Interviewer: The site is a helical stretch of a Deinococcus MerR-family transcriptional regulator, where leucines and alanines lie among charged side chains. How does an antibody Fv cover the greasy part while satisfying the charges?

The target is: MSAPIPLSIQEAAARLGVSPHTLRYYDREGLLDVPRASGGERRYSERELTLLRFLLHLRGTGMGMAGLRAYMALVREGEHTAPERRALLVAHEREVEARLLELQADLGAIRAKIARYDAHLGCDGAPARPVLDGPVLAAQRAAPPEVNA

The starting heavy and light chains are: VH: DVQLQESGPSLVKPSQTLSLTCSVTGDSVARDVWSWIRKFPGNRLEYMGYVTRKGSVLYNPSLKSRISITRDTSKNQYYLDLNSVTTEDTATYYCANYLLDYWGQGTLVTVSA VL: DIVLTQSPATLSVTPGNSVSLSCRASQSVGNFLHWYQQKSHESPRLLIKYASTRMSGIPSRFSGSGSGTDFTLSINSVETEDFGMYFCQQWKSPPFTFGGGTKLEIK

In silico complex, binder last:
Amino acid sequence: MSAPIPLSIQEAAARLGVSPHTLRYYDREGLLDVPRASGGERRYSERELTLLRFLLHLRGTGMGMAGLRAYMALVREGEHTAPERRALLVAHEREVEARLLELQADLGAIRAKIARYDAHLGCDGAPARPVLDGPVLAAQRAAPPEVNA
Amino acid sequence: DVQLQESGPSLVKPSQTLSLTCSVTGDSVARDVWSWIRKFPGNRLEYMGYVTRKGSVLYNPSLKSRISITRDTSKNQYYLDLNSVTTEDTATYYCANYLLDYWGQGTLVTVSA
Amino acid sequence: DIVLTQSPATLSVTPGNSVSLSCRASQSVGNFLHWYQQKSHESPRLLIKYASTRMSGIPSRFSGSGSGTDFTLSINSVETEDFGMYFCQQWKSPPFTFGGGTKLEIK
């Protein structure tokens, strides 16, 4: 079914669901020192695949390349950096959680707008009502600008 | 370390607006998501809502139209306003961060004629 | 709203014994379930996040398990400091509802 370990770059990219260009980019940027065969081709073992899958999660959740480099530098330094690696990941976890809550609030605003259009179109059997768009400027204490996408 | 402290009246008359302040130290109000939770007599907890780093809010639908959560980043505070209160709004009110791993001490607000 | 049902409402235990507290969700919350402890005259304290991840500083005798709709908080060898209220909370979908609580008390 799947190719045996170690994998070529094409096989690893397929396994990870990315292009080989992405893997070459990560290697070029120094994120992971991928071992090479005697002929010079990159060979991806279980270790490289595990690390790459995790780096892809970090990237997909918004960690920038500088953060990925910092994490991998700690990994390369050795086991004694485990507390620093944990602290970096805890900080990232909190950032991702905050963004999830931001998305929930934005989805709520979108749902409220949909409900206004449902009322305007009379989908609930009520008479059509005007759509009220735009922010209310009525004073609240130090309210920040509303986000509409 | 992050510390939160609620302040405001302990007694509010029915139909008035309940207004509470959460003072935050050890972090900036602008850089996190902040919540209000209340605990009714009988130990029932209710999540009331939150304000995000961008100032967007999400409210418990049971409280919509009555609740407002705002903040003042220059004072490093955020606020709860609950309009048209009844005796059923009597509770201990807590401010907390988004994960609910930092809580204020709580403030009992009694709604009574 | 997602309803969380905690059982039992009260659990009497002699220190040193182990207990399990149940939280059942009216619909799947995946692993988006948190456990809190609240002692008399104190604010709640987050014990377990995401069903099974123990918070820093929480003793290893506390553990969480479950996913979907059925969740358990286990306390091995209960200590006198553990008595108080325990609440679960779902974080899957707003509003982020709490369970009704379990009171853990000395027998």

Designer: It starts with hydrophobic side chains around target Leu101 and charged ones facing target Glu93, Arg94, Glu95 and Glu102. Numbering runs sequentially along each chain, without an antibody scheme. Every structure and outcome here is computed, with nothing measured.

Interviewer: Does changing light-chain tyrosine 50 to leucine and proline 94 to arginine improve binding?

Designer: No, predicted binding is far worse. Tyr50 hydrogen-bonds to target Glu97, which leucine cannot do, and Pro94 rests against target Gln104. No reliable pose emerges, so the cause is uncertain. The starting sequence remains the working design.

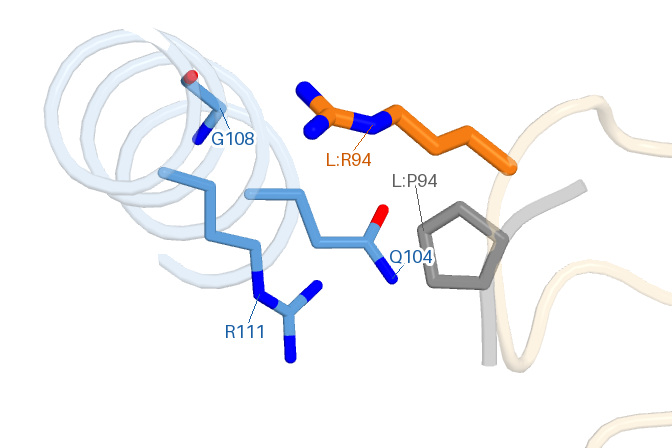
Light-chain proline 94 to arginine near target Gln104, Gly108 and Arg111, with the old side chain gray, the new orange and target residues blue. The close-ups each come from a single predicted structure, whose polar contacts are dashed; some don't hold up in repeat predictions, and the text doesn't count them.

Interviewer: How would you label heavy-chain valine 33 to leucine?

Designer: Beneficial, by prediction. Both side chains in CDR-H1 lie against target Ala98 and Leu101. The pose shifts, and the longer leucine probably fills this nonpolar patch better. The working design takes Leu33.

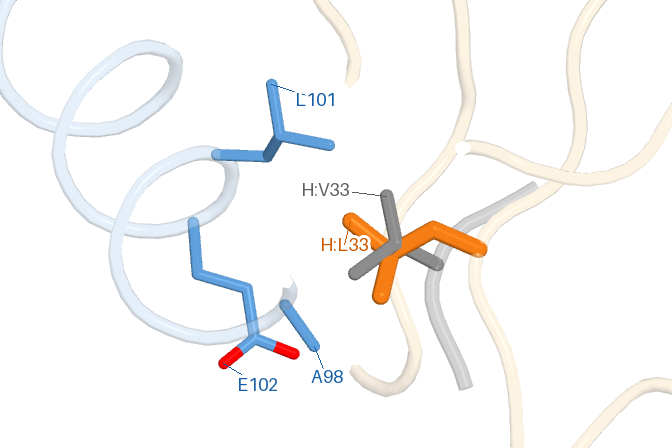
Heavy-chain valine 33 to leucine, with target Ala98, Leu101 and Glu102.

Interviewer: How would binding shift with heavy-chain leucine 33 back to valine and tyrosine 98 to glutamine?

Designer: It would probably stay about level. Val33 touches the same residues. Gln98 keeps tyrosine's hydrogen bond to the target's Arg94 backbone, but trades contact with target Leu101 for Ala98. The replacements may offset each other, and neither is kept.

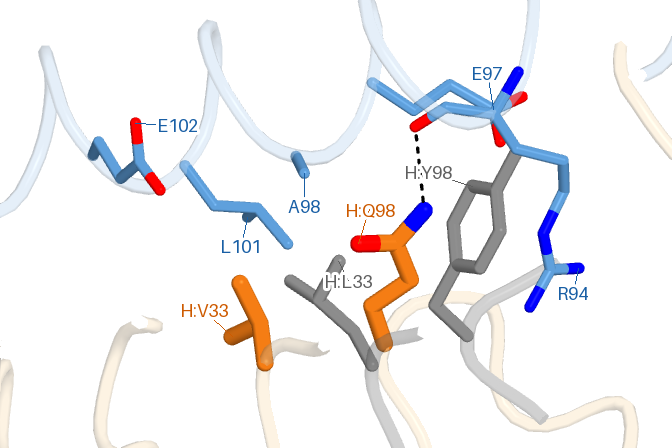
Heavy-chain tyrosine 98 to glutamine and leucine 33 to valine, with target Arg94, Glu97, Ala98, Leu101 and Glu102.

Interviewer: What do heavy-chain tyrosine 98 to alanine and leucine 99 to tyrosine do to the bound state?

Designer: They stabilise it in the model. Ala98 gives up the backbone hydrogen bond and only grazes target Leu101. But where Leu99 hardly reached the helix, Tyr99 lies across target Arg94, Glu97, Ala98 and Leu101. Moving the ring along CDR-H3 seems to seat it better, perhaps with alanine making room. Both join the working design.

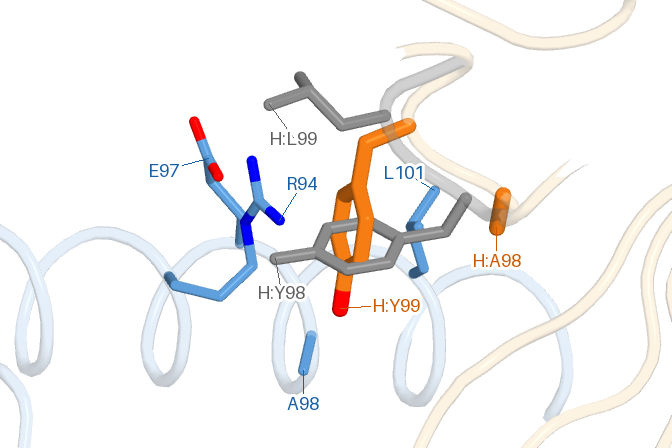
Heavy-chain leucine 99 to tyrosine and tyrosine 98 to alanine, old binder overlaid on the new pose, with target Arg94, Glu97, Ala98 and Leu101.

Interviewer: Do heavy-chain leucine 33 to arginine and light-chain tyrosine 50 to isoleucine help?

Designer: No, predicted binding is much worse, with no trustworthy pose. Arginine would bring charge to the patch at target Ala98 and Leu101, and isoleucine cannot hydrogen-bond to target Glu97. Either could be responsible, and both are dropped.

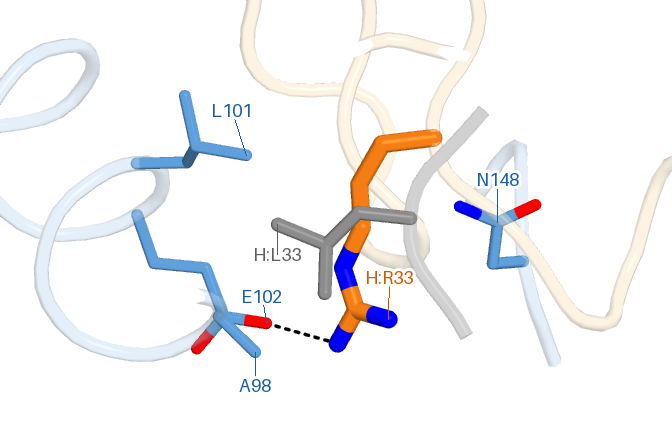
Heavy-chain leucine 33 to arginine, with target Ala98, Leu101, Glu102 and Asn148.

Interviewer: What label fits heavy-chain leucine 58 to serine with light-chain phenylalanine 96 to isoleucine?

Designer: Beneficial in the prediction. Ser58 keeps contact with target Ala105 but lets go of Gln104, and Ile96 only brushes target Leu101, where phenylalanine packed. Thinner contacts don't explain a gain, though smaller side chains may allow the shift in pose. Both are carried forward.

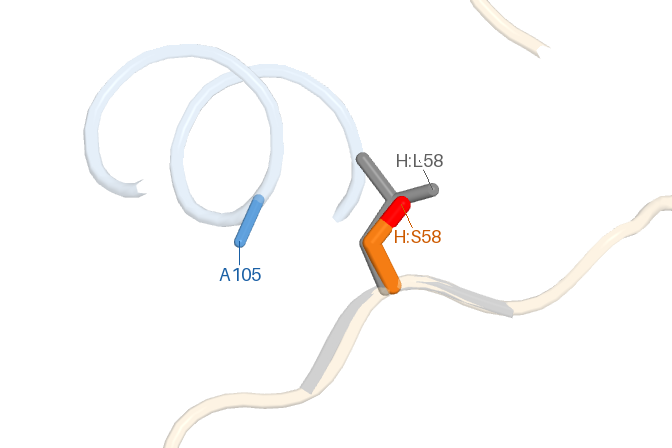
Heavy-chain leucine 58 to serine, old binder overlaid on the new pose, with target Ala105.

Interviewer: Where would heavy-chain tyrosine 50 to phenylalanine and aspartate 101 to glutamate take binding?

Designer: It would likely weaken. Glutamate preserves the salt bridge with target Arg94. Phenylalanine packs against target Leu101 and Ala105, but lacks the hydroxyl that bonded to the Leu101 backbone. That loss is a plausible cause, though not isolated. The working design stands.

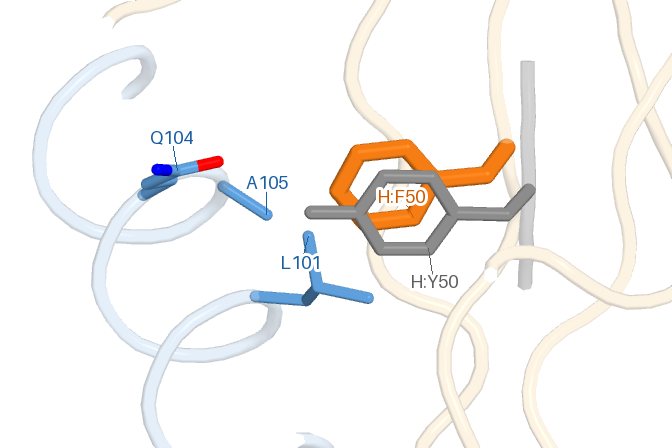
Heavy-chain tyrosine 50 to phenylalanine, with target Leu101, Gln104 and Ala105.

Interviewer: How does heavy-chain arginine 53 to histidine affect the bound state?

Designer: It is predicted to be destabilised. Arg53, in CDR-H2, forms salt bridges with target Glu95 and Glu102. Histidine, shorter and mostly uncharged, only touches and hydrogen-bonds to Glu102. This lone replacement suggests that charge and reach matter, so arginine stays.

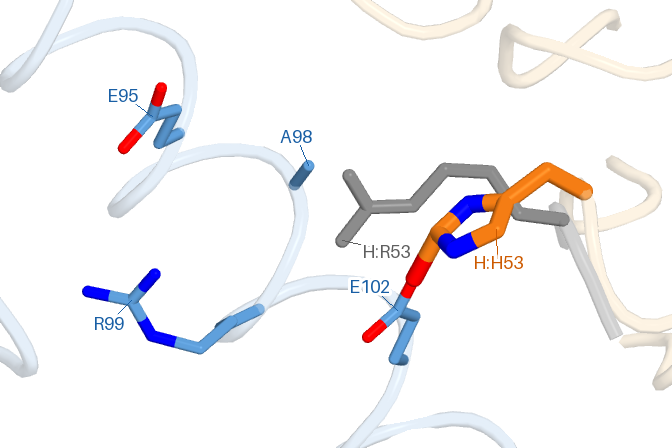
Heavy-chain arginine 53 to histidine, with target Glu95, Ala98, Arg99 and Glu102.

Interviewer: Is binding improved by heavy-chain serine 58 to tyrosine and tyrosine 99 to methionine?

Designer: No, it is expected to worsen. Tyr58 reaches only target Ala105, as serine did. Met99 holds target Glu97 and Leu101 but loses Arg94 and Ala98, and heavy-chain Asp101 loses its salt bridge. A flexible chain probably covers less helix than the ring. Neither is kept.

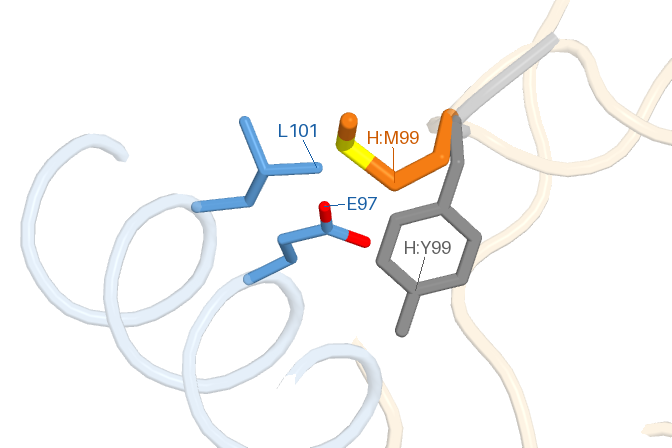
Heavy-chain tyrosine 99 to methionine, old binder overlaid on the new pose, with target Glu97 and Leu101.

Interviewer: How would you classify heavy-chain alanine 98 to asparagine with tyrosine 99 to leucine?

Designer: Strongly detrimental, as modelled. Asn98 makes fuller contact with target Leu101, but Leu99 retains only target Glu97 from tyrosine's broad footprint. That again points toward the ring, although asparagine may share the blame. The working design is unchanged.

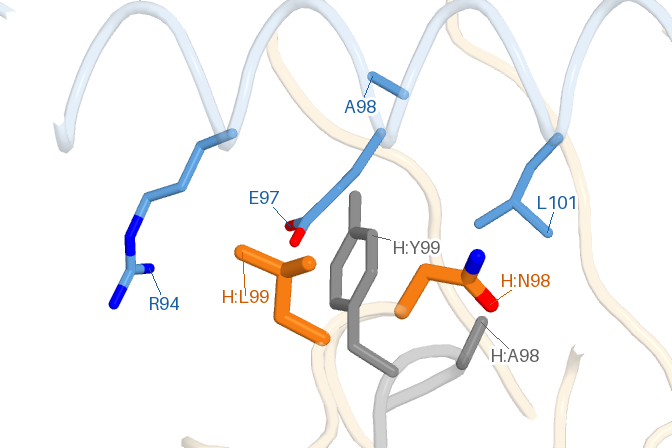
Heavy-chain tyrosine 99 to leucine and alanine 98 to asparagine, with target Arg94, Glu97, Ala98 and Leu101.

Interviewer: How would binding respond to heavy-chain arginine 53 to glycine and glycine 55 to aspartate?

Designer: It would likely weaken sharply. Gly53 forfeits the salt bridges with target Glu95 and Glu102. Position 55 makes no lasting contact either way, but aspartate adds negative charge to a loop facing acidic residues, which may compound the loss. Both are discarded.

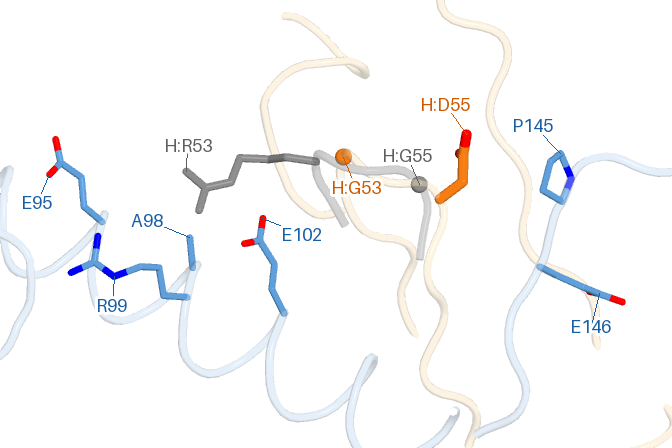
Heavy-chain arginine 53 to glycine and glycine 55 to aspartate, with target Glu95, Ala98, Arg99, Glu102, Pro145 and Glu146.

Interviewer: What happens to the bound state with heavy-chain tyrosine 50 to methionine and arginine 53 to tryptophan?

Designer: It is greatly destabilised in the model. Met50 touches target Leu101 without the backbone hydrogen bond. Trp53 lies against target Ala98 and Glu102 and hydrogen-bonds to the latter, but cannot form salt bridges. New light-chain backbone bonds to target Gln104 apparently fail to compensate. Neither replacement stays.

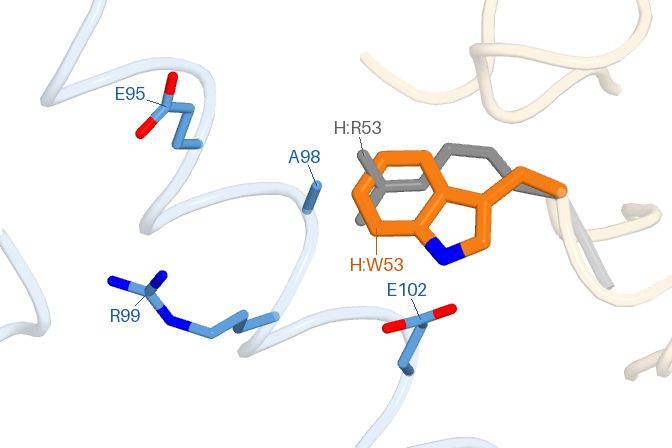
Heavy-chain arginine 53 to tryptophan, with target Glu95, Ala98, Arg99 and Glu102.

Interviewer: Do heavy-chain leucine 33 to glycine and tyrosine 50 to phenylalanine strengthen binding?

Designer: No, predicted binding falls steeply. Gly33 leaves target Ala98 and scarcely meets Leu101, while Phe50 again lacks the hydrogen bond. The pose moves, and heavy-chain Arg53 loses its bridge to target Glu102. Emptying position 33 probably adds to the damage. The working design holds.

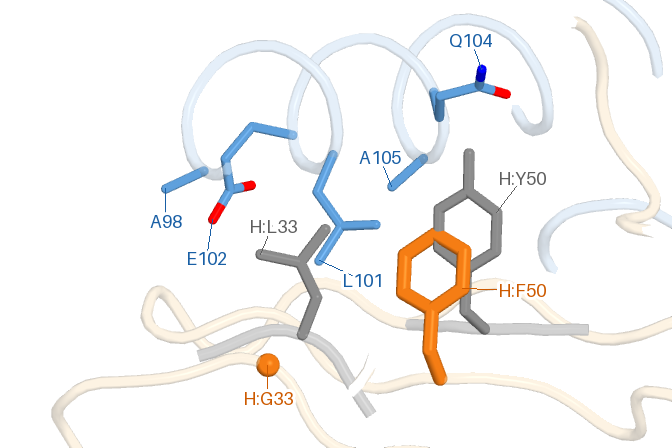
Heavy-chain tyrosine 50 to phenylalanine and leucine 33 to glycine, with target Ala98, Leu101, Glu102, Gln104 and Ala105.

Interviewer: Which label suits heavy-chain tyrosine 50 to lysine with glycine 55 to isoleucine?

Designer: Detrimental, by prediction. Lys50 keeps both the packing and the backbone bond at target Leu101, so that bond alone seems insufficient. Ile55 makes no stable contact, and light-chain Trp91 slips off target Glu97. A charge beside leucine or a strained loop could explain it. Neither is adopted.

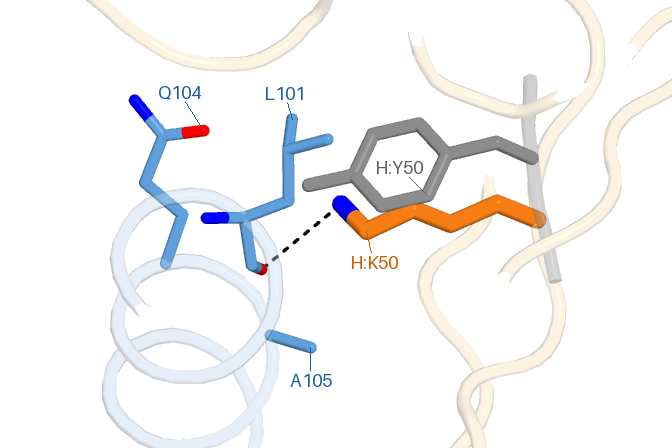
Heavy-chain tyrosine 50 to lysine, with target Leu101, Gln104 and Ala105.

Interviewer: How would binding change with heavy-chain tyrosine 50 to methionine and light-chain tryptophan 91 to isoleucine?

Designer: It would probably weaken. Met50 again loses the hydrogen bond. Trp91, in CDR-L3, spans target Glu97, Leu100 and Leu101, whereas isoleucine merely grazes Gln104. Both losses could contribute, and the working design keeps its aromatics.

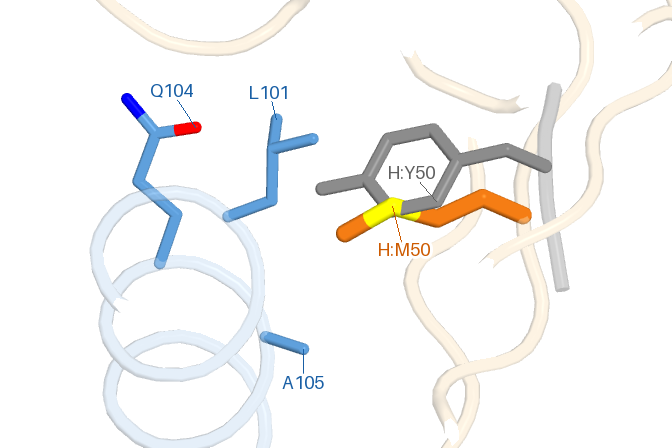
Heavy-chain tyrosine 50 to methionine, with target Leu101, Gln104 and Ala105.

Interviewer: Which design comes out best overall?

Designer: The one carrying heavy-chain Leu33, Ser58, Ala98 and Tyr99 with light-chain Ile96. It is predicted to bind far better than the start, with a confidently modelled interface.

Its sequences are: VH: DVQLQESGPSLVKPSQTLSLTCSVTGDSVARDLWSWIRKFPGNRLEYMGYVTRKGSVSYNPSLKSRISITRDTSKNQYYLDLNSVTTEDTATYYCANAYLDYWGQGTLVTVSA VL: DIVLTQSPATLSVTPGNSVSLSCRASQSVGNFLHWYQQKSHESPRLLIKYASTRMSGIPSRFSGSGSGTDFTLSINSVETEDFGMYFCQQWKSPPITFGGGTKLEIK

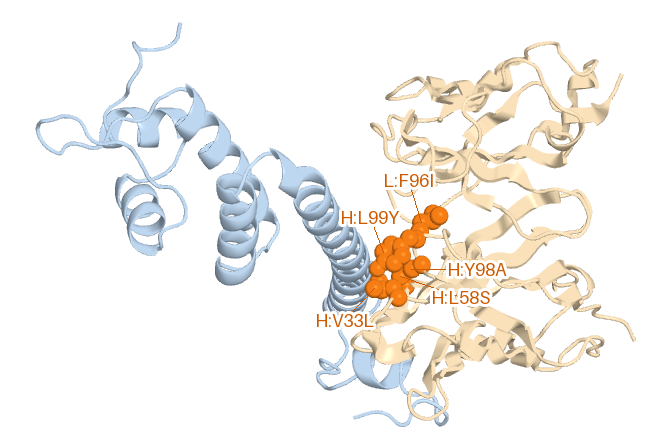
The whole final complex, target pale blue and binder pale orange, with side chains that differ from the start as orange spheres.

Interviewer: What does this target want from a binder?

Designer: The predictions favor surrounding target Leu101 with heavy-chain Leu33, Tyr50 and Tyr99 and light-chain Trp91, with heavy-chain Tyr50 also bonding to its backbone. Around that core they favor complementary partners: heavy-chain Arg53 for target Glu95 and Glu102, heavy-chain Asp101 for target Arg94, light-chain Lys49 for target Glu93, and light-chain Tyr50 for target Glu97. Smaller side chains suit heavy-chain 58 and 98 and light-chain 96 in the combinations tried.

They disfavor removing the positive charge at heavy-chain 53, emptying or charging heavy-chain 33, and giving up those tyrosines or the tryptophan. Most of that evidence comes from paired replacements, so the case is clearest for heavy-chain Leu33 and Arg53, each varied alone.